Engineer: A tryptophan sits on a loop at this site, with a second tryptophan and a phenylalanine just beyond it. The target is a DUF6948 domain-containing protein, possibly just one domain of it, and the design is a 93-residue minibinder.

The target sequence is MSKITIDGVVYVPENEKPKNENGEIYSVVRTRSAGVFAGYVKERNGQEVILTEATRLWSWSGAFTLSQISIDGVQDPDNCKFALTVEEILLLEAIEIIPCTEKARKSITDVKKHEYKS

The starting binder is HDLEATREEIERMMRQNEPPRVIVDYLRRAVQQMLRELPNADEEDKGRLAKILKQFEKYLQQAAGRPYSAEDIEFAREAVQNLQGQLDFIAHQ

Predicted structure:
């Protein structure tokens, strides 16, 4: 895995696993009962996973499987329901962690986010 | 409340090689029943559910005339999870 830094800007090939400044890898995470999330994996301890800059992927369009999302992102972003991004969340029962490509990370982060209505 | 029993039944139907139409109709009916319990769903929410069901139908039609593979069963699981997520979103509005 390699990256190129020019004038303080980090360049990562589109299909490589994107990392933030802390070296954390952006991933899609399936949980046993709390749904699906995407974010940077800060820490993992067994099934417990701390994600940063995390969003819940309630539902998605323009991809079918989580593997497709992690590789190509979502091709129909206006019809996805992704939650507002939170700085940090602890997921208590992660069962799958799927590292994303840079293409997928950009796609996921560019989706307009939705908040709960109360 | 959720589609877990529905997912289990769909997997059973696929292992019994039920036709794609029967499986899709079963899932569609299960989603419609859960929607009746969610009076706050709007037309966009219903549209998203219909789109997921249509994608599932298109996928399973490709399996017509052959036994379902492990990949087909995985696709069904993903479709149910996507539908469950949308239904959960509607319930939390």
């Amino acid at each position: 895995m390699s990256k190129i830094t020019i004038d303080g800007v980090v360049y990562v090939p589109e299909n490589e696993k994107p990392k933030n400044e802390n070296g954390e890898i952006y991933s899609v995470v399936r949980t046993r009962s709390a749904g699906v999330f995407a974010g940077y994996v800060k820490e993992r301890n067994g099934q417990e996973v701390i994600l940063t800059e995390a969003t819940r992927l309630w539902s998605w369009s323009g991809a079918f499987t989580l593997s497709q999302i992690s590789i190509d992102g979502v091709q129909d972003p206006d019809n996805c329901k992704f939650a507002l991004t939170v700085e940090e969340i602890l997921l208590l029962e992660a069962i799958e962690i799927i590292p994303c490509t840079e293409k997928a990370r950009k796609s996921i982060t560019d989706v307009k986010k939705h908040e709960y209505k109360s | 409340h959720d589609l877990e029993a529905t997912r289990e039944e769909i997997e059973r139907m696929m292992r019994q090689n039920e036709p794609p139409r029967v499986i899709v109709d079963y899932l569609r009916r299960a989603v419609q029943q859960m929607l009746r319990e969610l009076p706050n769903a709007d037309e966009e929410d219903k549209g998203r559910l219909a789109k997921i069901l249509k994608q599932f139908e298109k996928y399973l039609q490709q399996a017509a005339g052959r036994p379902y593979s492990a990949e087909d069963i995985e696709f069904a699981r993903e479709a149910v999870q996507n539908l469950q997520g949308q239904l959960d979103f509607i319930a939390h509005q």

How do they meet?

Analyst: The binder's fourth helix lies across target W58, W60 and F64 and pairs acids with target R30 and R56. Its third helix reaches F64 and the loop from D76 to K81. All structures and binding effects here are computed rather than measured, and may be mistaken. Each mutant is compared with the reference, the best design so far.

Engineer: Binder Y59, in the third helix, has no steady contact with the target. What does Y59→K do?

Analyst: Predicted affinity is about the same. The lysine finds no lasting partner either, which probably explains the indifference. The starting design remains the reference.

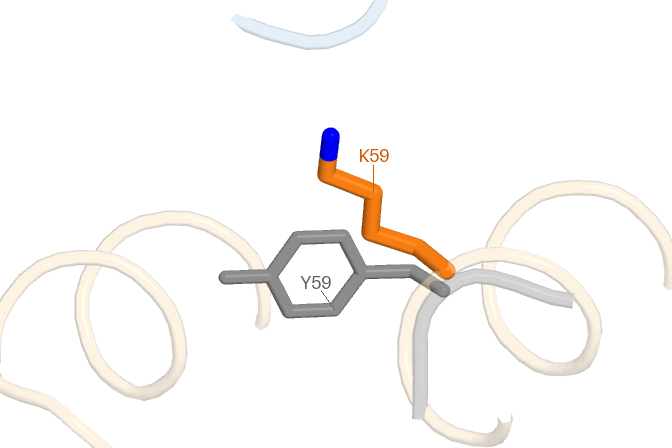
Y59→K, with no target residue near enough to draw; close-ups show the old side chain in gray, the new one in orange and target residues in blue. The close-ups each come from a single predicted structure, whose polar contacts are dashed; the discussion ignores those that don't recur across predictions.

Engineer: In the same helix, Q55 packs against target F64. What about Q55→E?

Analyst: The modelled interaction gets stronger, and this mutant becomes the reference. Glutamate still rests against F64, while binder Q93 stops packing against target K117. The substitution adds a negative charge with little change in shape, but no salt bridge appears, so the contacts don't explain the gain.

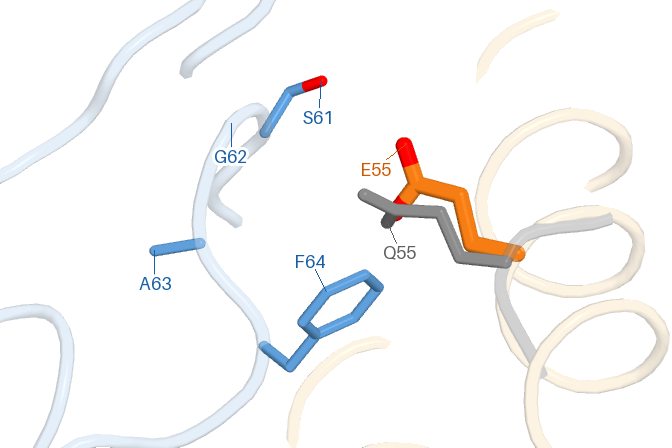
Q55→E beside target S61, G62, A63 and F64.

Engineer: F89, late in the fourth helix, lies against target W58, K81 and H114. How does F89→M fare?

Analyst: It is predicted to bind far worse, and the binder has no reliable placement on the target. Methionine is hydrophobic too, but a flexible chain may be a poor replacement for a flat ring among those side chains. F89 stays.

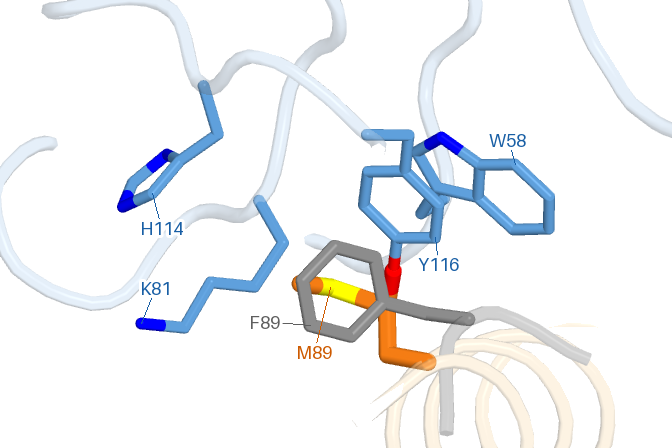
F89→M with target W58, K81, H114 and Y116.

Engineer: Binder E78, in the fourth helix, forms a salt bridge with target R30, packs against F64 and T65, and hydrogen-bonds to the L66 backbone. What happens with E78→Q?

Analyst: Predicted affinity is much lower, so the glutamate is kept. Glutamine retains the backbone bond and touches T65 and L66, but a neutral amide cannot make the salt bridge. Binder E74 pairs with R30 instead, apparently without making up the loss. That suggests the charge matters at this particular position.

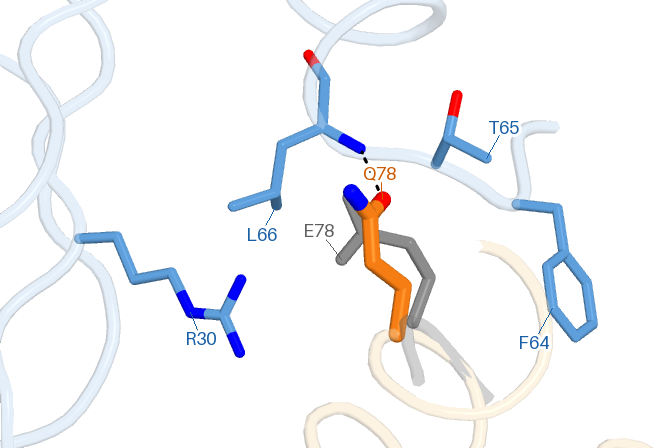
E78→Q with target R30, F64, T65 and L66.

Engineer: One helical turn earlier, F75 leans on target F64. What comes of F75→Y?

Analyst: The modelled interaction is essentially unchanged, and the reference stands. Tyrosine touches F64 and T65 and hydrogen-bonds to target Q68. Meanwhile, binder R48 loses its packing on target N79, and binder E55 comes off F64. The gains and losses may cancel.

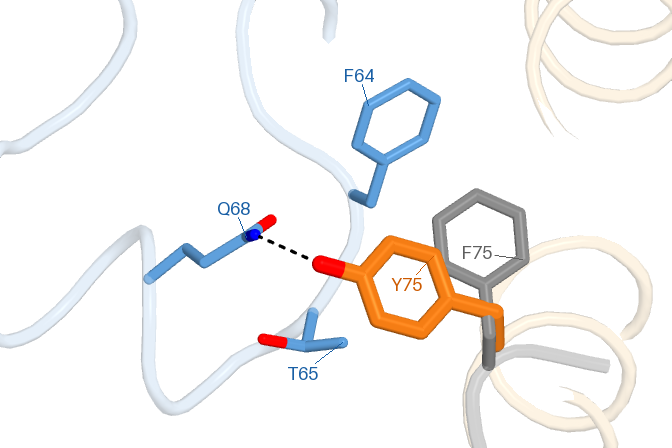
F75→Y with target F64, T65 and Q68.

Engineer: Q86, in the fourth helix, touches target S59 and hydrogen-bonds to it. And Q86→L?

Analyst: That mutant is a poorer predicted binder and is dropped. Leucine still touches S59, but its side chain cannot form a hydrogen bond. Binder N82 bonds to the serine instead, giving up its packing there. The serine, between the target's tryptophans, seems better served by an amide than by a hydrocarbon.

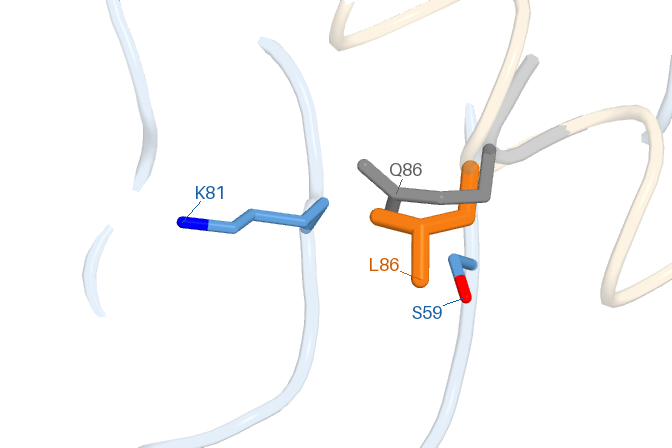
Q86→L near target S59 and K81.

Engineer: N82 itself sits mid-helix against target S59 and W60, with a hydrogen bond to the W60 backbone. What is the effect of N82→A?

Analyst: The modelled interaction gets much weaker, so N82 stays. Alanine only grazes W60, and the backbone bond is gone. Other contacts rearrange: binder I52 reaches target F64, for example, while binder K51 loses its salt bridge with target D76. The asparagine probably helps seat the helix on this loop, which a methyl group is too short and nonpolar to do.

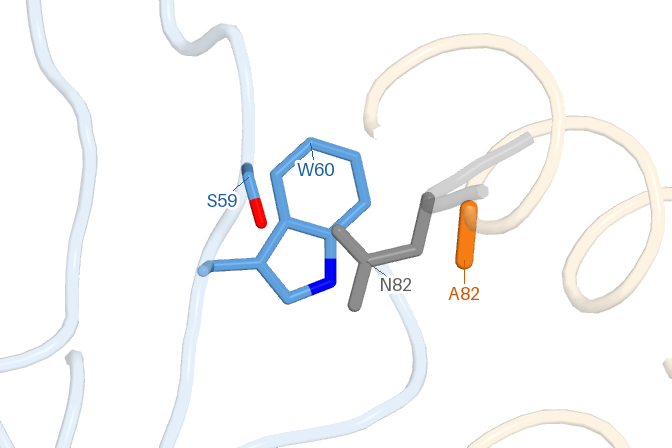
N82→A with target S59 and W60.

Engineer: Farther along that helix, D88 makes a salt bridge with target R56 and packs against W58. What does D88→V give?

Analyst: A far poorer predicted binder, with no dependable pose, so it is set aside. Valine cannot balance the arginine's charge, and its branched side chain is not especially comfortable in a helix. Loss of the salt bridge is the likeliest cause, though there are no trustworthy contacts to confirm it.

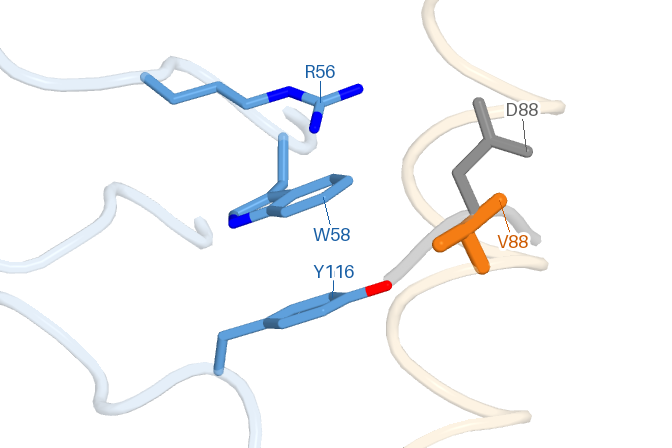
D88→V with target R56, W58 and Y116.

Engineer: Over in the binder's first helix, R7 has no stable contact with the target. How about R7→E?

Analyst: It is predicted to bind much worse, and R7 is retained. The new glutamate does form a salt bridge with target R30, but binder E78 now lies close to target E96, a like charge. That repulsion may contribute, or the charge reversal may disturb the binder's own helices. An added salt bridge need not improve the whole interface.

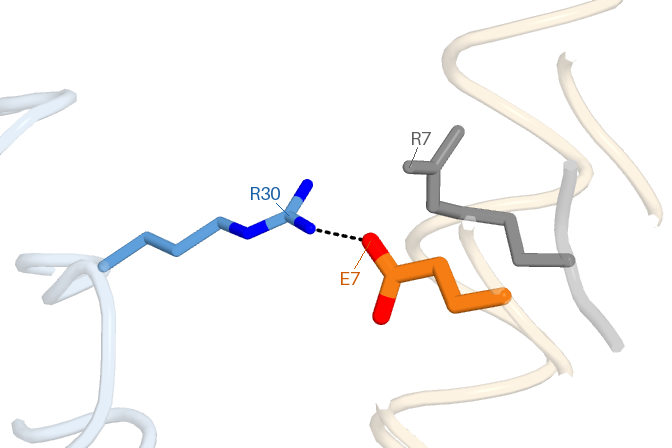
R7→E with target R30.

Engineer: Back to binder E78, with its bridge to target R30, its packing on F64 and T65, and its bond to the L66 backbone. What about E78→D?

Analyst: Predicted affinity is higher, and the substitution joins Q55→E in the reference. Aspartate lets go of F64 but keeps the salt bridge, the T65 contact and the backbone bond. Binder E74 now packs against target T65 and hydrogen-bonds to S67. The shorter acid may let this part of the helix settle more snugly while still serving R30.

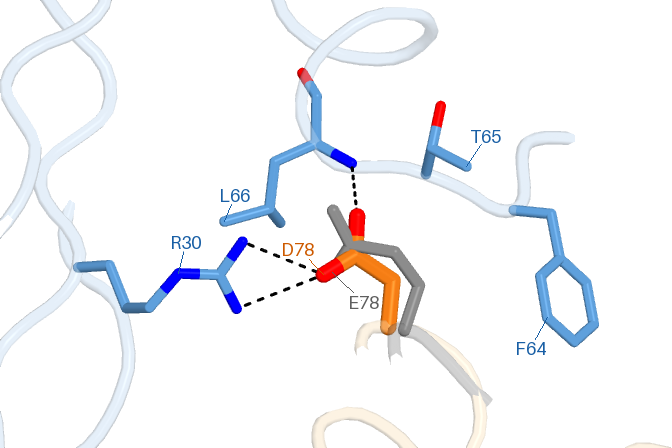
E78→D with target R30, F64, T65 and L66.

Engineer: H92, at the end of the fourth helix, rests against target W58 and Y116. Does H92→Q change anything?

Analyst: It is predicted to bind about as well, and the reference keeps histidine. Glutamine touches the same aromatic residues. Its flat amide can plausibly cover them much as the histidine ring does.

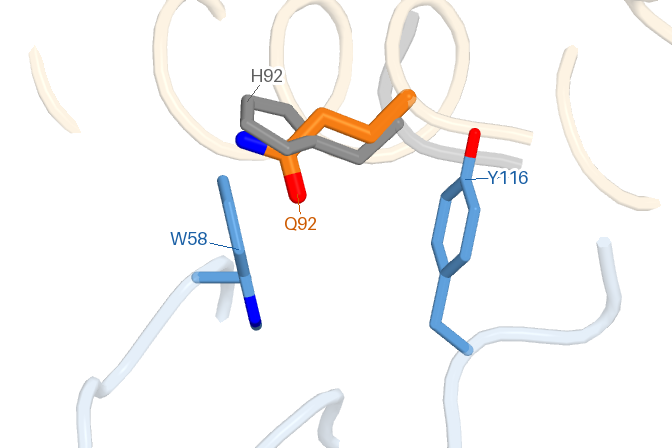
H92→Q with target W58 and Y116.

Engineer: Binder F75 still packs against target F64. What happens with F75→V?

Analyst: This is a better predicted binder, and it takes over as the reference. Valine touches both F64 and T65. Binder Y59 now packs against F64 as well, while E55 largely withdraws from it. Tyrosine at 75 also reaches T65, without a benefit, so that contact alone is an unlikely explanation. More probably, the smaller side chain leaves room for better packing around F64.

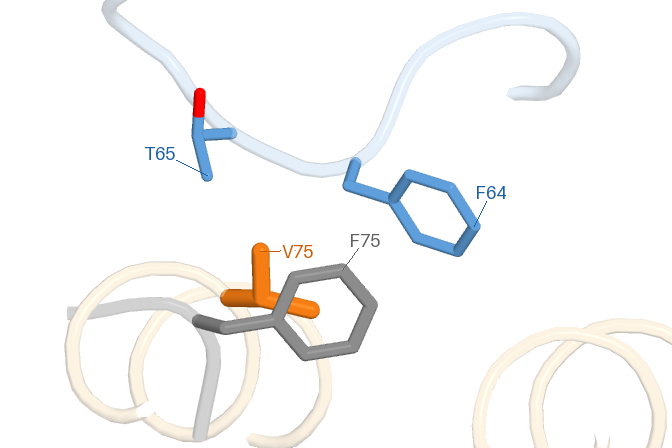
F75→V with target F64 and T65.

Engineer: Binder Q86 has its hydrogen bond to target S59. What does Q86→E do?

Analyst: Predicted affinity is far lower, so glutamine stays. Glutamate still bonds to S59 and packs against it. Elsewhere, binder R48 loses its bond to the target N79 backbone, binder Q81 loses its bond to target R30, and binder R77 comes near that same arginine. The charge may unsettle the wider fit. Taken with the leucine result, this suggests a position that prefers to be polar but neutral.

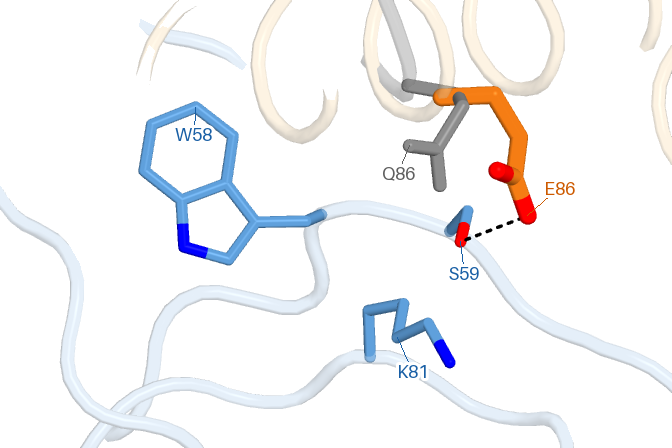
Q86→E with target W58, S59 and K81.

Engineer: R48, in the third helix, hydrogen-bonds to the target N79 backbone and packs against N79 and K81, close to that lysine's positive charge. What about R48→Y?

Analyst: Predicted affinity holds roughly level, and R48 remains. Tyrosine keeps the packing, but both the hydrogen bond and the like-charge pairing disappear. Relief from repulsion may offset the lost bond.

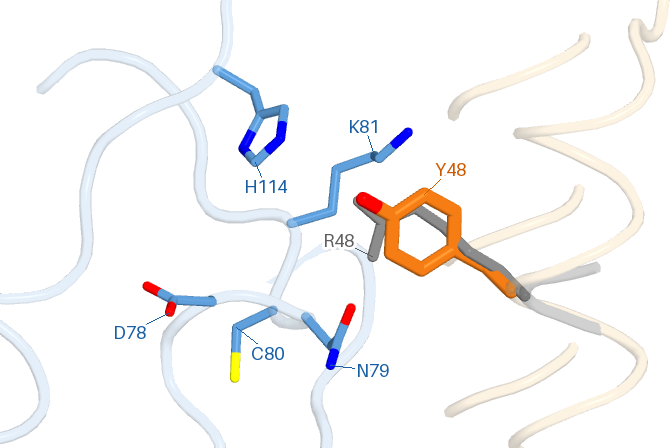
R48→Y beside target D78, N79, C80, K81 and H114.

Engineer: In the current reference, binder F89 contacts target W58, K81 and Y116. How does F89→W compare?

Analyst: The modelled interaction is about as strong as before, so the reference is unchanged. Tryptophan keeps those contacts and adds target H114. Binder Q86 also packs against target S59, while binder R77 approaches the like-charged target R30. Given the methionine result, an aromatic ring seems to be what matters, with no clear reward for a bigger one.

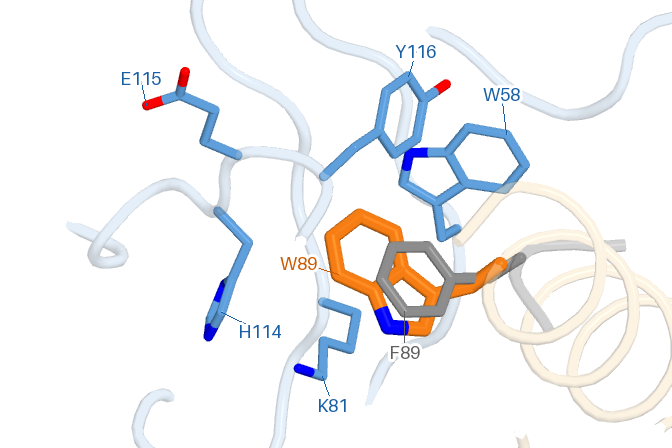
F89→W with target W58, K81, H114, E115 and Y116.

Engineer: Binder D78 pairs with target R30, touches T65 and bonds to the L66 backbone. What follows from D78→H?

Analyst: The mutant is predicted to bind worse, and aspartate is kept. Histidine preserves the backbone bond, touches T65 and L66, and hydrogen-bonds to target E96, but the salt bridge is lost. Binder E74 also loses T65 and S67, and binder Q81 merely packs against R30 instead of bonding to it. As with glutamine, the missing negative charge is the likely problem.

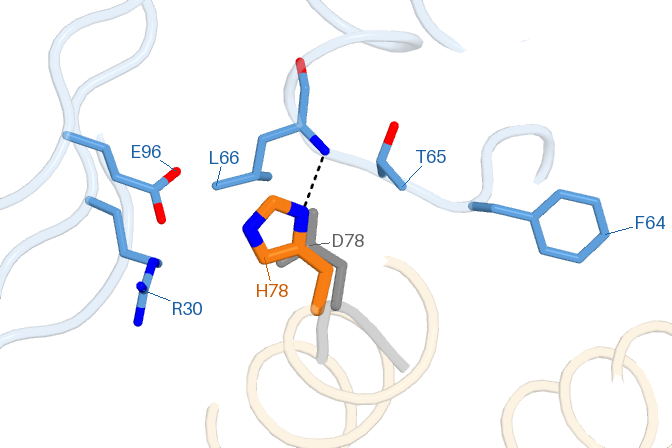
D78→H with target R30, F64, T65, L66 and E96.

Engineer: Binder E55 now only brushes target F64. What does the reversal, E55→Q, do?

Analyst: The modelled interaction gets far weaker, so E55 stays. Glutamine packs against F64 again, and binder F89 gains contact with target H114, neither of which explains the drop. Glutamate is favored in both backgrounds, perhaps through longer-range electrostatics or an effect within the binder.

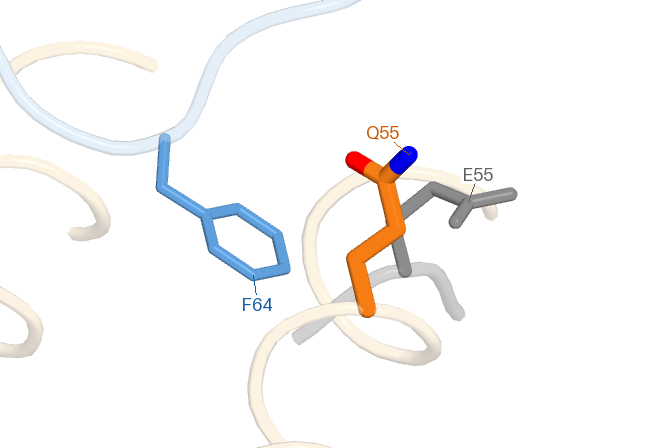
E55→Q with target F64.

Engineer: Binder D88 has its salt bridge to target R56 and its contact with W58. What about D88→Y?

Analyst: Predicted affinity is much lower, and the substitution is not kept. The binder shifts on the target, and tyrosine hydrogen-bonds to the target K117 backbone in place of the old contacts. Binder E55 and F56 pack against target F64, and binder E74 pairs with target R30, but binder R48 loses its N79 bond and its K81 contact. Since valine also fares badly, the acid probably helps fix the pose.

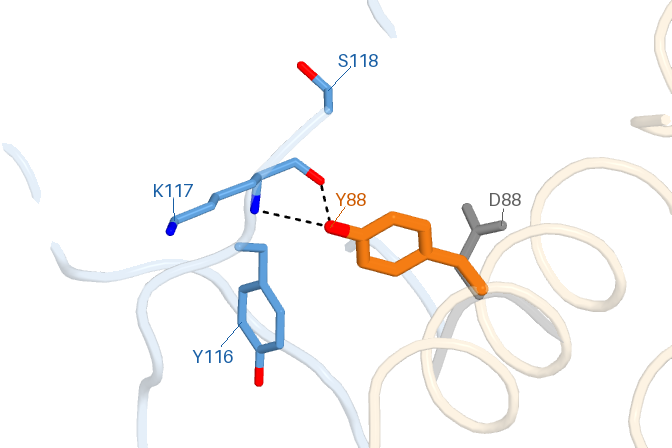
D88→Y, with the old binder laid onto the new pose, near target Y116, K117 and S118.

Engineer: Which design comes out best overall?

Analyst: The one carrying Q55→E/F75→V/E78→D. It is predicted to bind far better than the starting design, and its modelled interface is a confident one.

Its sequence is HDLEATREEIERMMRQNEPPRVIVDYLRRAVQQMLRELPNADEEDKGRLAKILKEFEKYLQQAAGRPYSAEDIEVARDAVQNLQGQLDFIAHQ

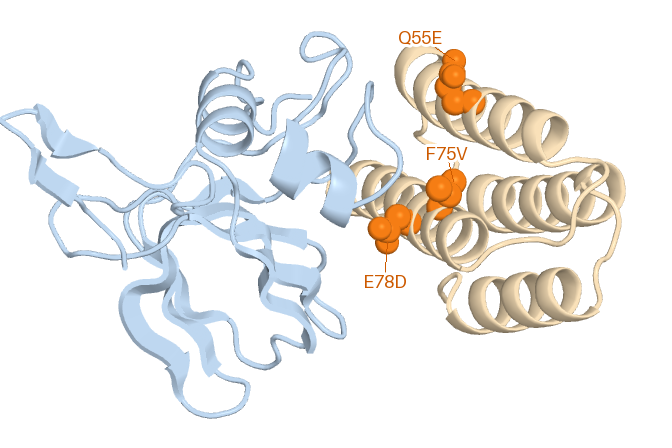
The whole final complex, with the target in pale blue, the binder in pale orange and the side chains that differ from the start as orange spheres.

Engineer: So what does this target want from a binder?

Analyst: The predictions favor a helix with an acid facing each of target R30 and R56: aspartate at binder position 78, where it beats glutamate, and aspartate at 88. Between them, they favor neutral amides, with N82 bonding to the target W60 backbone and Q86 to target S59. Position 89 needs an aromatic ring against target W58 and K81. Around target F64, a compact valine at 75 does better than a ring, and glutamate at 55 is preferred for reasons the contacts leave open. Positions 48 and 92 tolerate the alternatives tried, as does 59 before it comes to touch F64.

The predictions argue against removing either acid, trimming N82 to alanine, putting leucine or glutamate at 86, replacing the ring at 89 with methionine, or reversing the charge at 7. They favor preserving those anchors and adjusting side-chain size near target F64 and T65 over simply adding contacts.